Reading the mutations in a nanobody designed against an archaeal ArnR1-like winged helix-turn-helix protein

Target sequence: MFKKRRIKKDYDAALAEGETGDAEKILKENPWLQDYIEEDDDAEIGFKQICGAIGIMEDELHGPVPIDEVLYCLEMDFSNKMPASELESLLISLEAKNYIKNEAGGYTLTIEGGRICDNYLNKISRELHQELELDSI

Starting nanobody sequence: EVQLVESGGGLVQTGDSLRLSCAASGSISRILIMAWFRQAPGKQRELVARVTDGGSIDYADFAKVRFTISRDTAKQTVYLQMSSLRPEDTAVYYCAVLGIVQLYWGQGTQVTVSS

Folding the sequences together gives this model.
Amino acid sequence: MFKKRRIKKDYDAALAEGETGDAEKILKENPWLQDYIEEDDDAEIGFKQICGAIGIMEDELHGPVPIDEVLYCLEMDFSNKMPASELESLLISLEAKNYIKNEAGGYTLTIEGGRICDNYLNKISRELHQELELDSI
Amino acid sequence: EVQLVESGGGLVQTGDSLRLSCAASGSISRILIMAWFRQAPGKQRELVARVTDGGSIDYADFAKVRFTISRDTAKQTVYLQMSSLRPEDTAVYYCAVLGIVQLYWGQGTQVTVSS
Repeated sequence: MFKKRRIKKDYDAALAEGETGDAEKILKENPWLQDYIEEDDDAEIGFKQICGAIGIMEDELHGPVPIDEVLYCLEMDFSNKMPASELESLLISLEAKNYIKNEAGGYTLTIEGGRICDNYLNKISRELHQELELDSI
Repeated sequence: EVQLVESGGGLVQTGDSLRLSCAASGSISRILIMAWFRQAPGKQRELVARVTDGGSIDYADFAKVRFTISRDTAKQTVYLQMSSLRPEDTAVYYCAVLGIVQLYWGQGTQVTVSS
């Protein structure tokens, strides 16, 4: 039996039964498991995409990202069009979670927001490249 | 919504040339890879050529000499120039576009090369 697969199965079972304390203990003992936890909630995907958009645009602009640049990147690069008022609400939530900072001229990622951005974009890039490489073999 | 519009396929003779094009339209701005694949009847889909946003190009062995991939970033369009066509090049040719978080496939364009 593969130990990692069993540990992941135990984590999923604890969550399915509402045993959050057991799930947190498993996660603390197995930090590598964090990379395999998938989030299917549309709101959580939206937070990850906002962090991704801010990260991309921060690199291009070499500085804080105005909200209209975040909106544009979300629509054009993530296929996630939303009203500015909706994005404003999500940005407030991300700021409260300490994933972004609101500075003069716009938003920047914190260290933790940067981890979210990198983990999300790298995971998606790997999945999409695998799909292409499987077809090309 | 993103659409890939492929064109340029058709029926040609052995030795002819064709130029395929695929234009990406809709809500997409950052294209990381544009590629051509093909699928002959009864066979698996296979890479023909791909080009990255940095300009790096890869060809399948069968395509290296006779086919040329290029892109027009301003038009979000990828081309496949096919020369010296052979009956074994007969296939449906598919455009593939890799964005930041999504992989898009075209509907395909038929290329038929008669002997």

The site on this ArnR1-like protein has two parts. One is a mostly helical patch where the acidic Glu60 and Asp77 lie among the hydrophobic Ile56, Met76 and Phe78. The other runs along the C-terminal helix, from Ile124 through Leu128 and Leu132, and into the tail that ends at Ile137. Numbering is sequential along each chain, not an antibody scheme. All structures and outcomes here come from a prediction model, so real binding may differ.

The starting nanobody meets the first patch with CDR1, where Arg30 forms salt bridges with the target's Glu60 and Asp77. CDR3 spans both parts through Leu98, Ile100, Val101 and Leu103, while framework residues Phe37, Arg45, Leu47 and Trp105 face the helix end and tail. Each design is compared with the parent sequence, meaning the best one up to that point.

The first design makes Q102G in CDR3, and predicted affinity decreases sharply. The nanobody's Gln102 hydrogen bonds to the target's Ser79 in the parent, but with glycine the model cannot place the binder reliably. Glycine removes that hydrogen-bonding side chain and also frees the backbone, so the loop may lose both an anchor and its shape. The parent sequence stays.

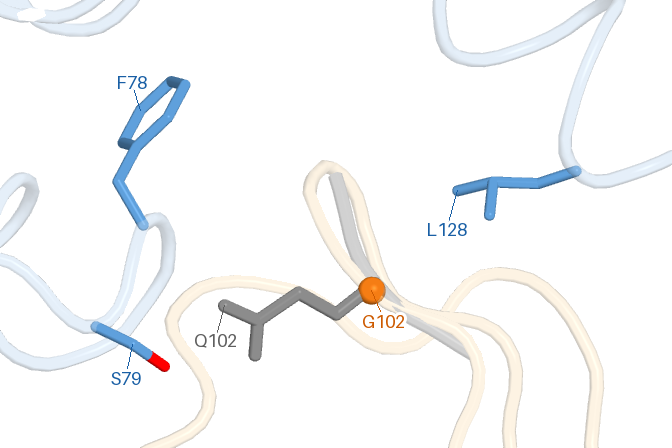
Q102G, laid onto the parent's pose near target Phe78, Ser79 and Leu128, with the old side chain in gray, the new one in orange and target residues in blue. Only one of the repeated predictions is pictured each time, with dashes for its possible hydrogen bonds; the text goes by what most predictions agree on, which may be fewer bonds.

S29G, in CDR1, is predicted to strengthen binding. Ser29 rests against the target's Met76 and shares a backbone hydrogen bond with it, whereas Gly29 only brushes Met76 and Asp77. Elsewhere, the nanobody's Phe37 loses contact with Asp135 and Ser136, and its Trp105 with Asp135. These losses do not explain a gain; possibly glycine lets the loop settle with less strain. S29G is carried forward into the new parent sequence.

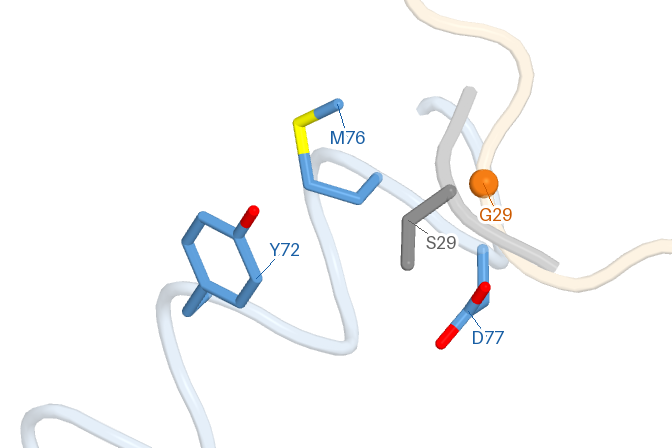
S29G beside target Tyr72, Met76 and Asp77.

Next come S27N in CDR1 and I100L in CDR3, a pair that is inferior by the score. Asn27 makes fuller contact with the target's Met76 than serine does, Leu100 meets the same Ile56, Asp77 and Phe78 as isoleucine, and the nanobody's Leu98 picks up His129. Nothing in these contacts accounts for the drop. Leucine's different branching could fit less snugly, but the cost cannot be assigned to either mutation, and both are discarded.

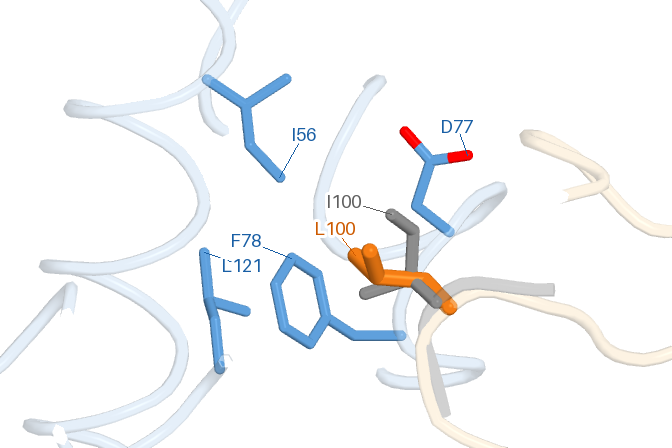
I100L with target Ile56, Asp77, Phe78 and Leu121.

With R30H in CDR1, predicted affinity is essentially unchanged. Arg30 lies against the target's Ile56 and Asp77, forms salt bridges to Glu60 and Asp77, and hydrogen bonds to Asp77 through its backbone. His30 keeps the packing and the backbone bond, and replaces the salt bridges with hydrogen bonds to the same acids. This suggests that a well-placed donor can serve here without a full positive charge. With nothing gained, the parent keeps arginine.

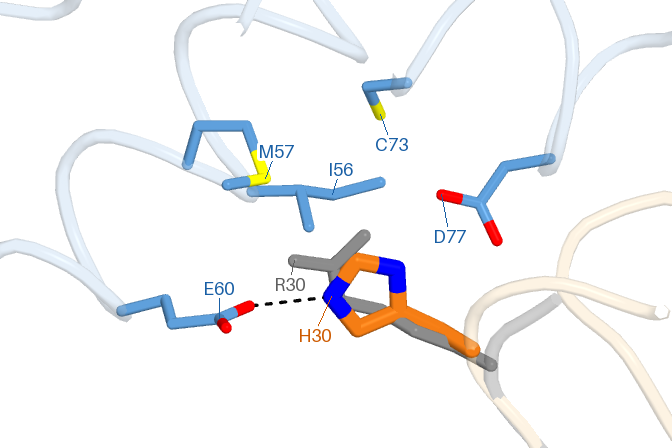
R30H among target Ile56, Met57, Glu60, Cys73 and Asp77.

I100N is predicted to weaken binding severely. The nanobody's Ile100 sits against the target's Ile56, Asp77 and Phe78, and with asparagine no trustworthy complex emerges. The two side chains are close in size, but an amide needs hydrogen-bond partners to repay the water it sheds on burial. The hydrocarbon of Ile56 and Phe78 probably serves it poorly. Isoleucine is retained.

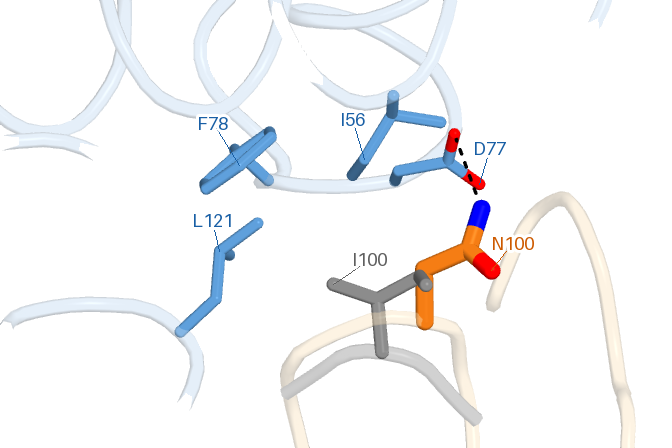
I100N with target Ile56, Asp77, Phe78 and Leu121.

One position earlier in CDR3, G99P is far inferior by the score. Gly99 hardly reaches the target's Leu128, yet proline leaves the model unsure how the chains meet. The likely cause is the backbone: glycine allows angles that proline's ring forbids, and this residue sits between the nanobody's Leu98 and Ile100, both of which contact the target. A residue can matter through loop shape while touching almost nothing. The mutation is dropped.

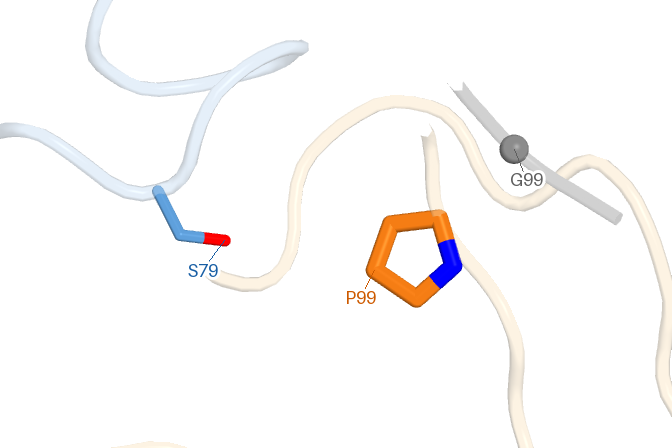
G99P shown with target Ser79.

Back in CDR1, G29T is predicted to diminish binding. Where glycine only skims the surface, Thr29 presses against the target's Met76 and hydrogen bonds to Asp77. As with serine, more contact at this position comes with a poorer result. My inference is that a side chain here costs more in loop conformation than its contacts return. Gly29 stays in the parent sequence.

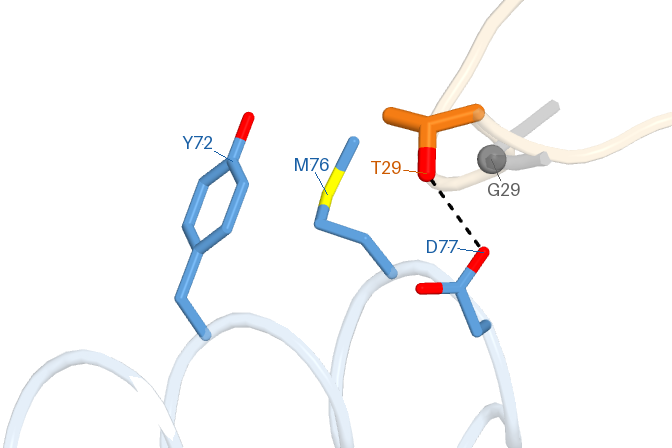
G29T beside target Tyr72, Met76 and Asp77.

The design with G29E shows a large decrease in predicted affinity. Glu29 only grazes the target's Tyr72 and Asp77, and the interface shifts around it. The nanobody's Arg30 loses its backbone hydrogen bond to Asp77, Ile100 also loses Asp77, and Ile33 leaves His129. New contacts from Leu98 to Leu132 and from Val101 to Asp77 evidently do not compensate. A carboxylate near Asp77 plausibly adds charge repulsion to the cost of having a side chain here, and glycine is kept.

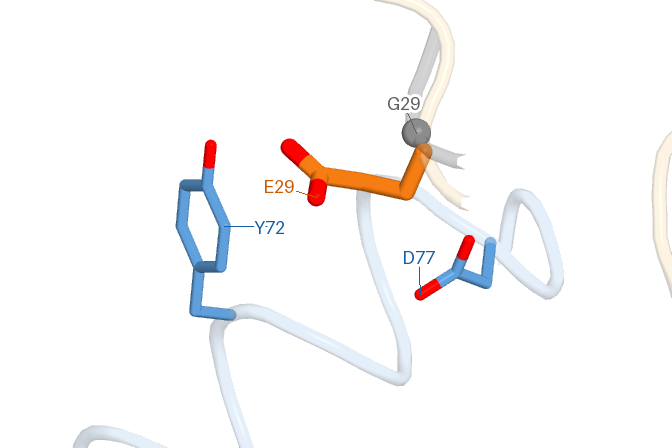
G29E near target Tyr72 and Asp77, with the old binder laid onto the new pose.

R50K, in CDR2, leaves predicted binding about level. Arg50 and Lys50 both lie against Leu134 in the target's tail. Each has a long aliphatic stem and a positive tip, so they probably offer the leucine much the same surface. The parent sequence remains as it is.

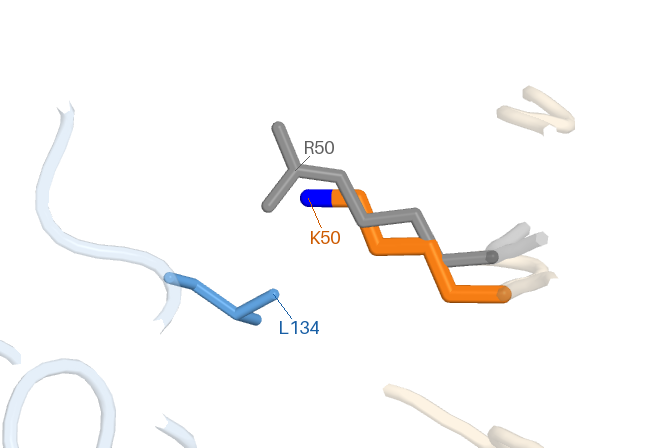
R50K next to target Leu134.

When R30W goes into CDR1, predicted affinity decreases steeply. Arginine's network with the target's Ile56, Glu60 and Asp77 gives way to a complex the model cannot position with confidence. Histidine is tolerated here, so neither losing the charge nor adding a ring is enough to explain this. More likely the indole is too bulky and too nonpolar to satisfy both acids. Arg30 is retained.

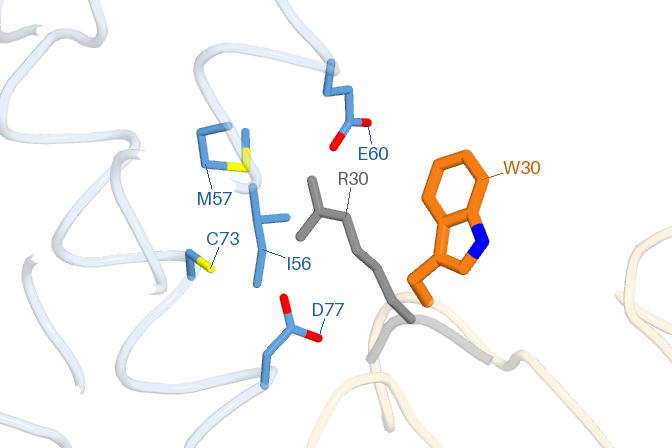
R30W among target Ile56, Met57, Glu60, Cys73 and Asp77.

The CDR3 mutation I100F is predicted to diminish binding greatly. No dependable binding arrangement is found, so there are no new contacts to compare with isoleucine's fit against the target's Ile56, Asp77 and Phe78. Phenylalanine is hydrophobic, but its ring is larger and rigid. Taken with asparagine, this suggests a spot that selects for shape as well as nonpolar character. The parent keeps Ile100.

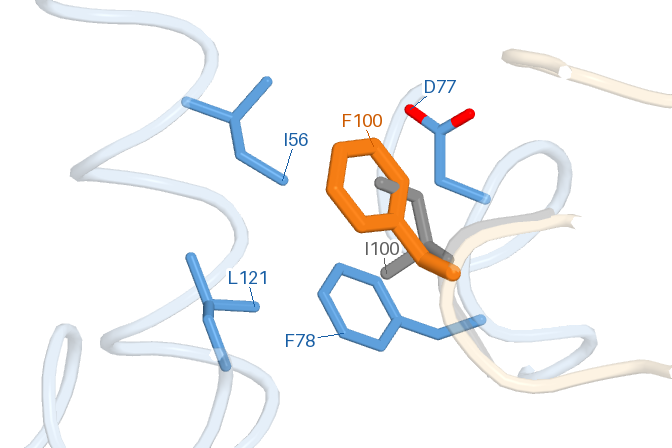
I100F with target Ile56, Asp77, Phe78 and Leu121.

Further along CDR3, L103Y is predicted to boost binding. Leu103 contacts the target's Glu131 and Leu132. Tyr103 keeps both, extends to Leu128 and adds a hydrogen bond to Glu131, while in CDR1 Ser27 settles against Met76. Tyrosine seems well matched to this mixed helix face, with a ring to cover the leucines and a hydroxyl suited to an acid. This design becomes the parent sequence.

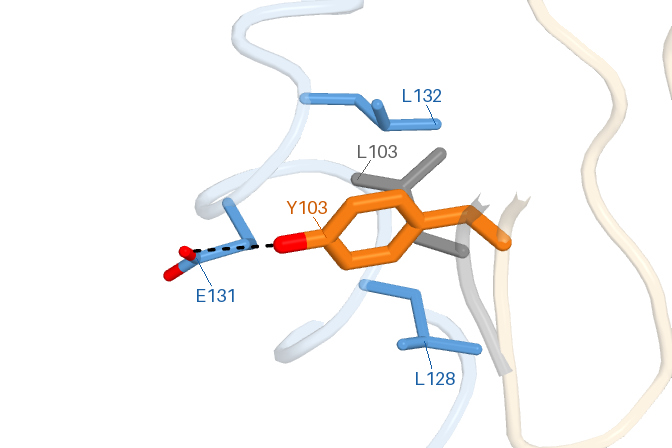
L103Y against target Leu128, Glu131 and Leu132.

S27T in CDR1 makes no real difference to predicted affinity. The nanobody's Ser27 already touches the target's Met76, and Thr27 does the same. The extra methyl group appears to be accommodated without adding anything useful, so the parent is unchanged.

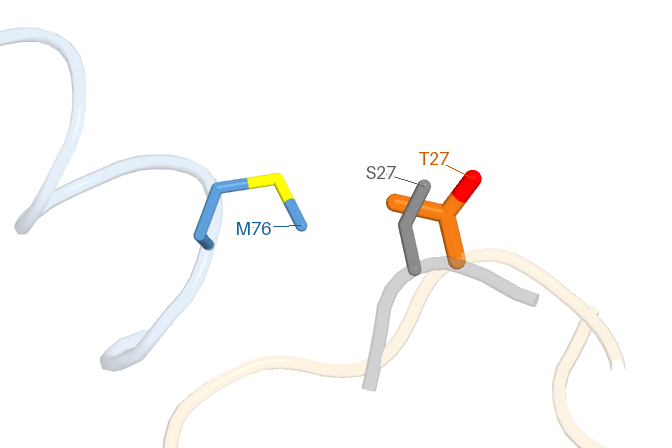
S27T next to target Met76.

D58L in CDR2 is predicted to weaken binding. Asp58 has no consistent contact with the target in this parent, while Leu58 reaches the terminal Ile137. That hydrophobic pairing looks attractive and does not explain the decline. A chain end may be too mobile to reward it, or the aspartate may help the nanobody's own structure. Asp58 stays.

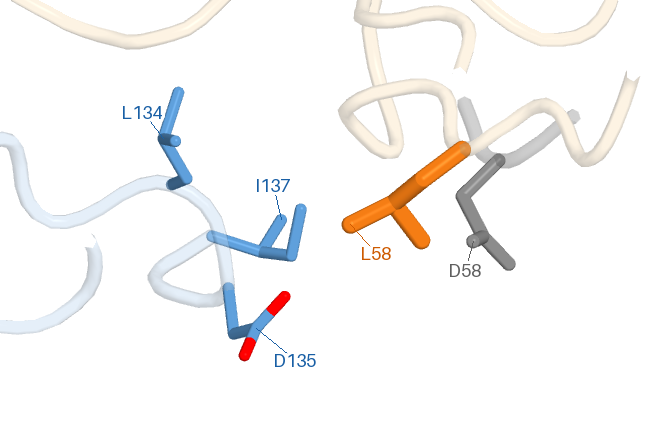
D58L near target Leu134, Asp135 and Ile137.

Combining S27T with A96I, at the base of CDR3, gives a design that is superior by the score. Thr27 again contacts the target's Met76, as serine does. Ala96 makes no lasting contact, but the longer Ile96 reaches Leu132, and the nanobody's Arg50 gains a salt bridge with Asp135. Because S27T alone is neutral on this same parent, A96I is the likely source of the gain, perhaps by filling space beside Leu132. Both mutations are carried forward.

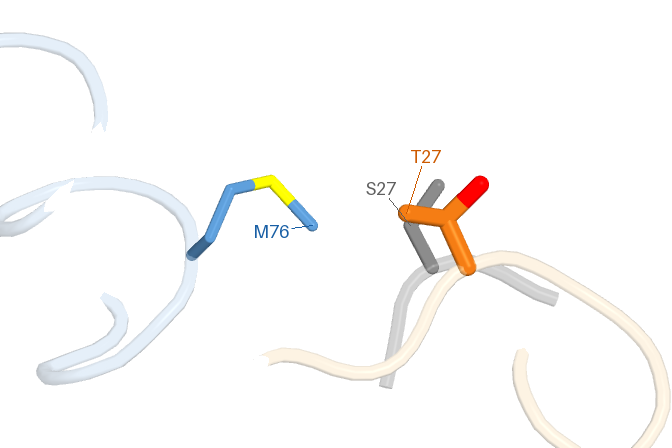
S27T, one of this design's two mutations, beside target Met76.

That design is the best overall, carrying S27T, S29G, A96I and L103Y. Its predicted binding is much stronger than that of the starting nanobody, and its interface is modelled with confidence.

Final nanobody sequence: EVQLVESGGGLVQTGDSLRLSCAASGTIGRILIMAWFRQAPGKQRELVARVTDGGSIDYADFAKVRFTISRDTAKQTVYLQMSSLRPEDTAVYYCIVLGIVQYYWGQGTQVTVSS

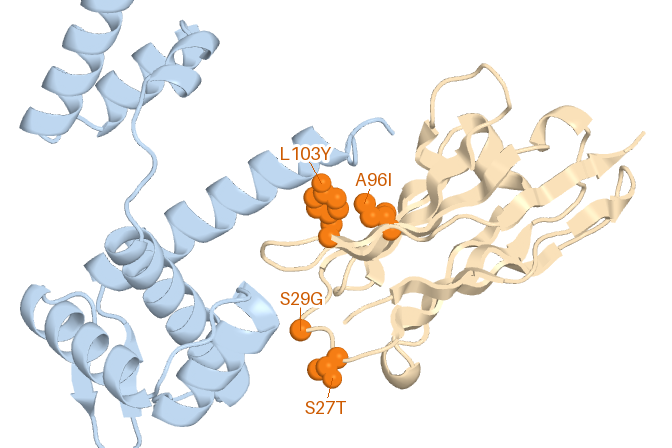
The whole final complex, with the target in pale blue, the nanobody in pale orange and side chains that differ from the start as orange spheres.

At the target's acidic patch, the predictions favor a donor at nanobody position 30 that can engage both Glu60 and Asp77, either arginine or histidine. They favor glycine at 29, serine or threonine at 27 beside Met76, and a compact, branched isoleucine at 100 against Ile56 and Phe78. Gly99 and Gln102 are best preserved, probably for loop shape and the bond to Ser79.

Along the target's C-terminal helix, the predictions favor hydrophobic cover from the nanobody's Ile96, Leu98, Val101 and Trp105 over Ile124, Leu128 and Leu132, with Tyr103 also bonding to Glu131. In the final model the tail lies against the nanobody's Ile33, Phe37, Leu47 and Asp58, and Arg50 holds the backbone of Leu134 and the charge of Asp135. The changes predicted to hurt are side chains at 29, especially an acidic one, tryptophan at 30, leucine at 58, proline at 99, asparagine or phenylalanine at 100, and glycine at 102.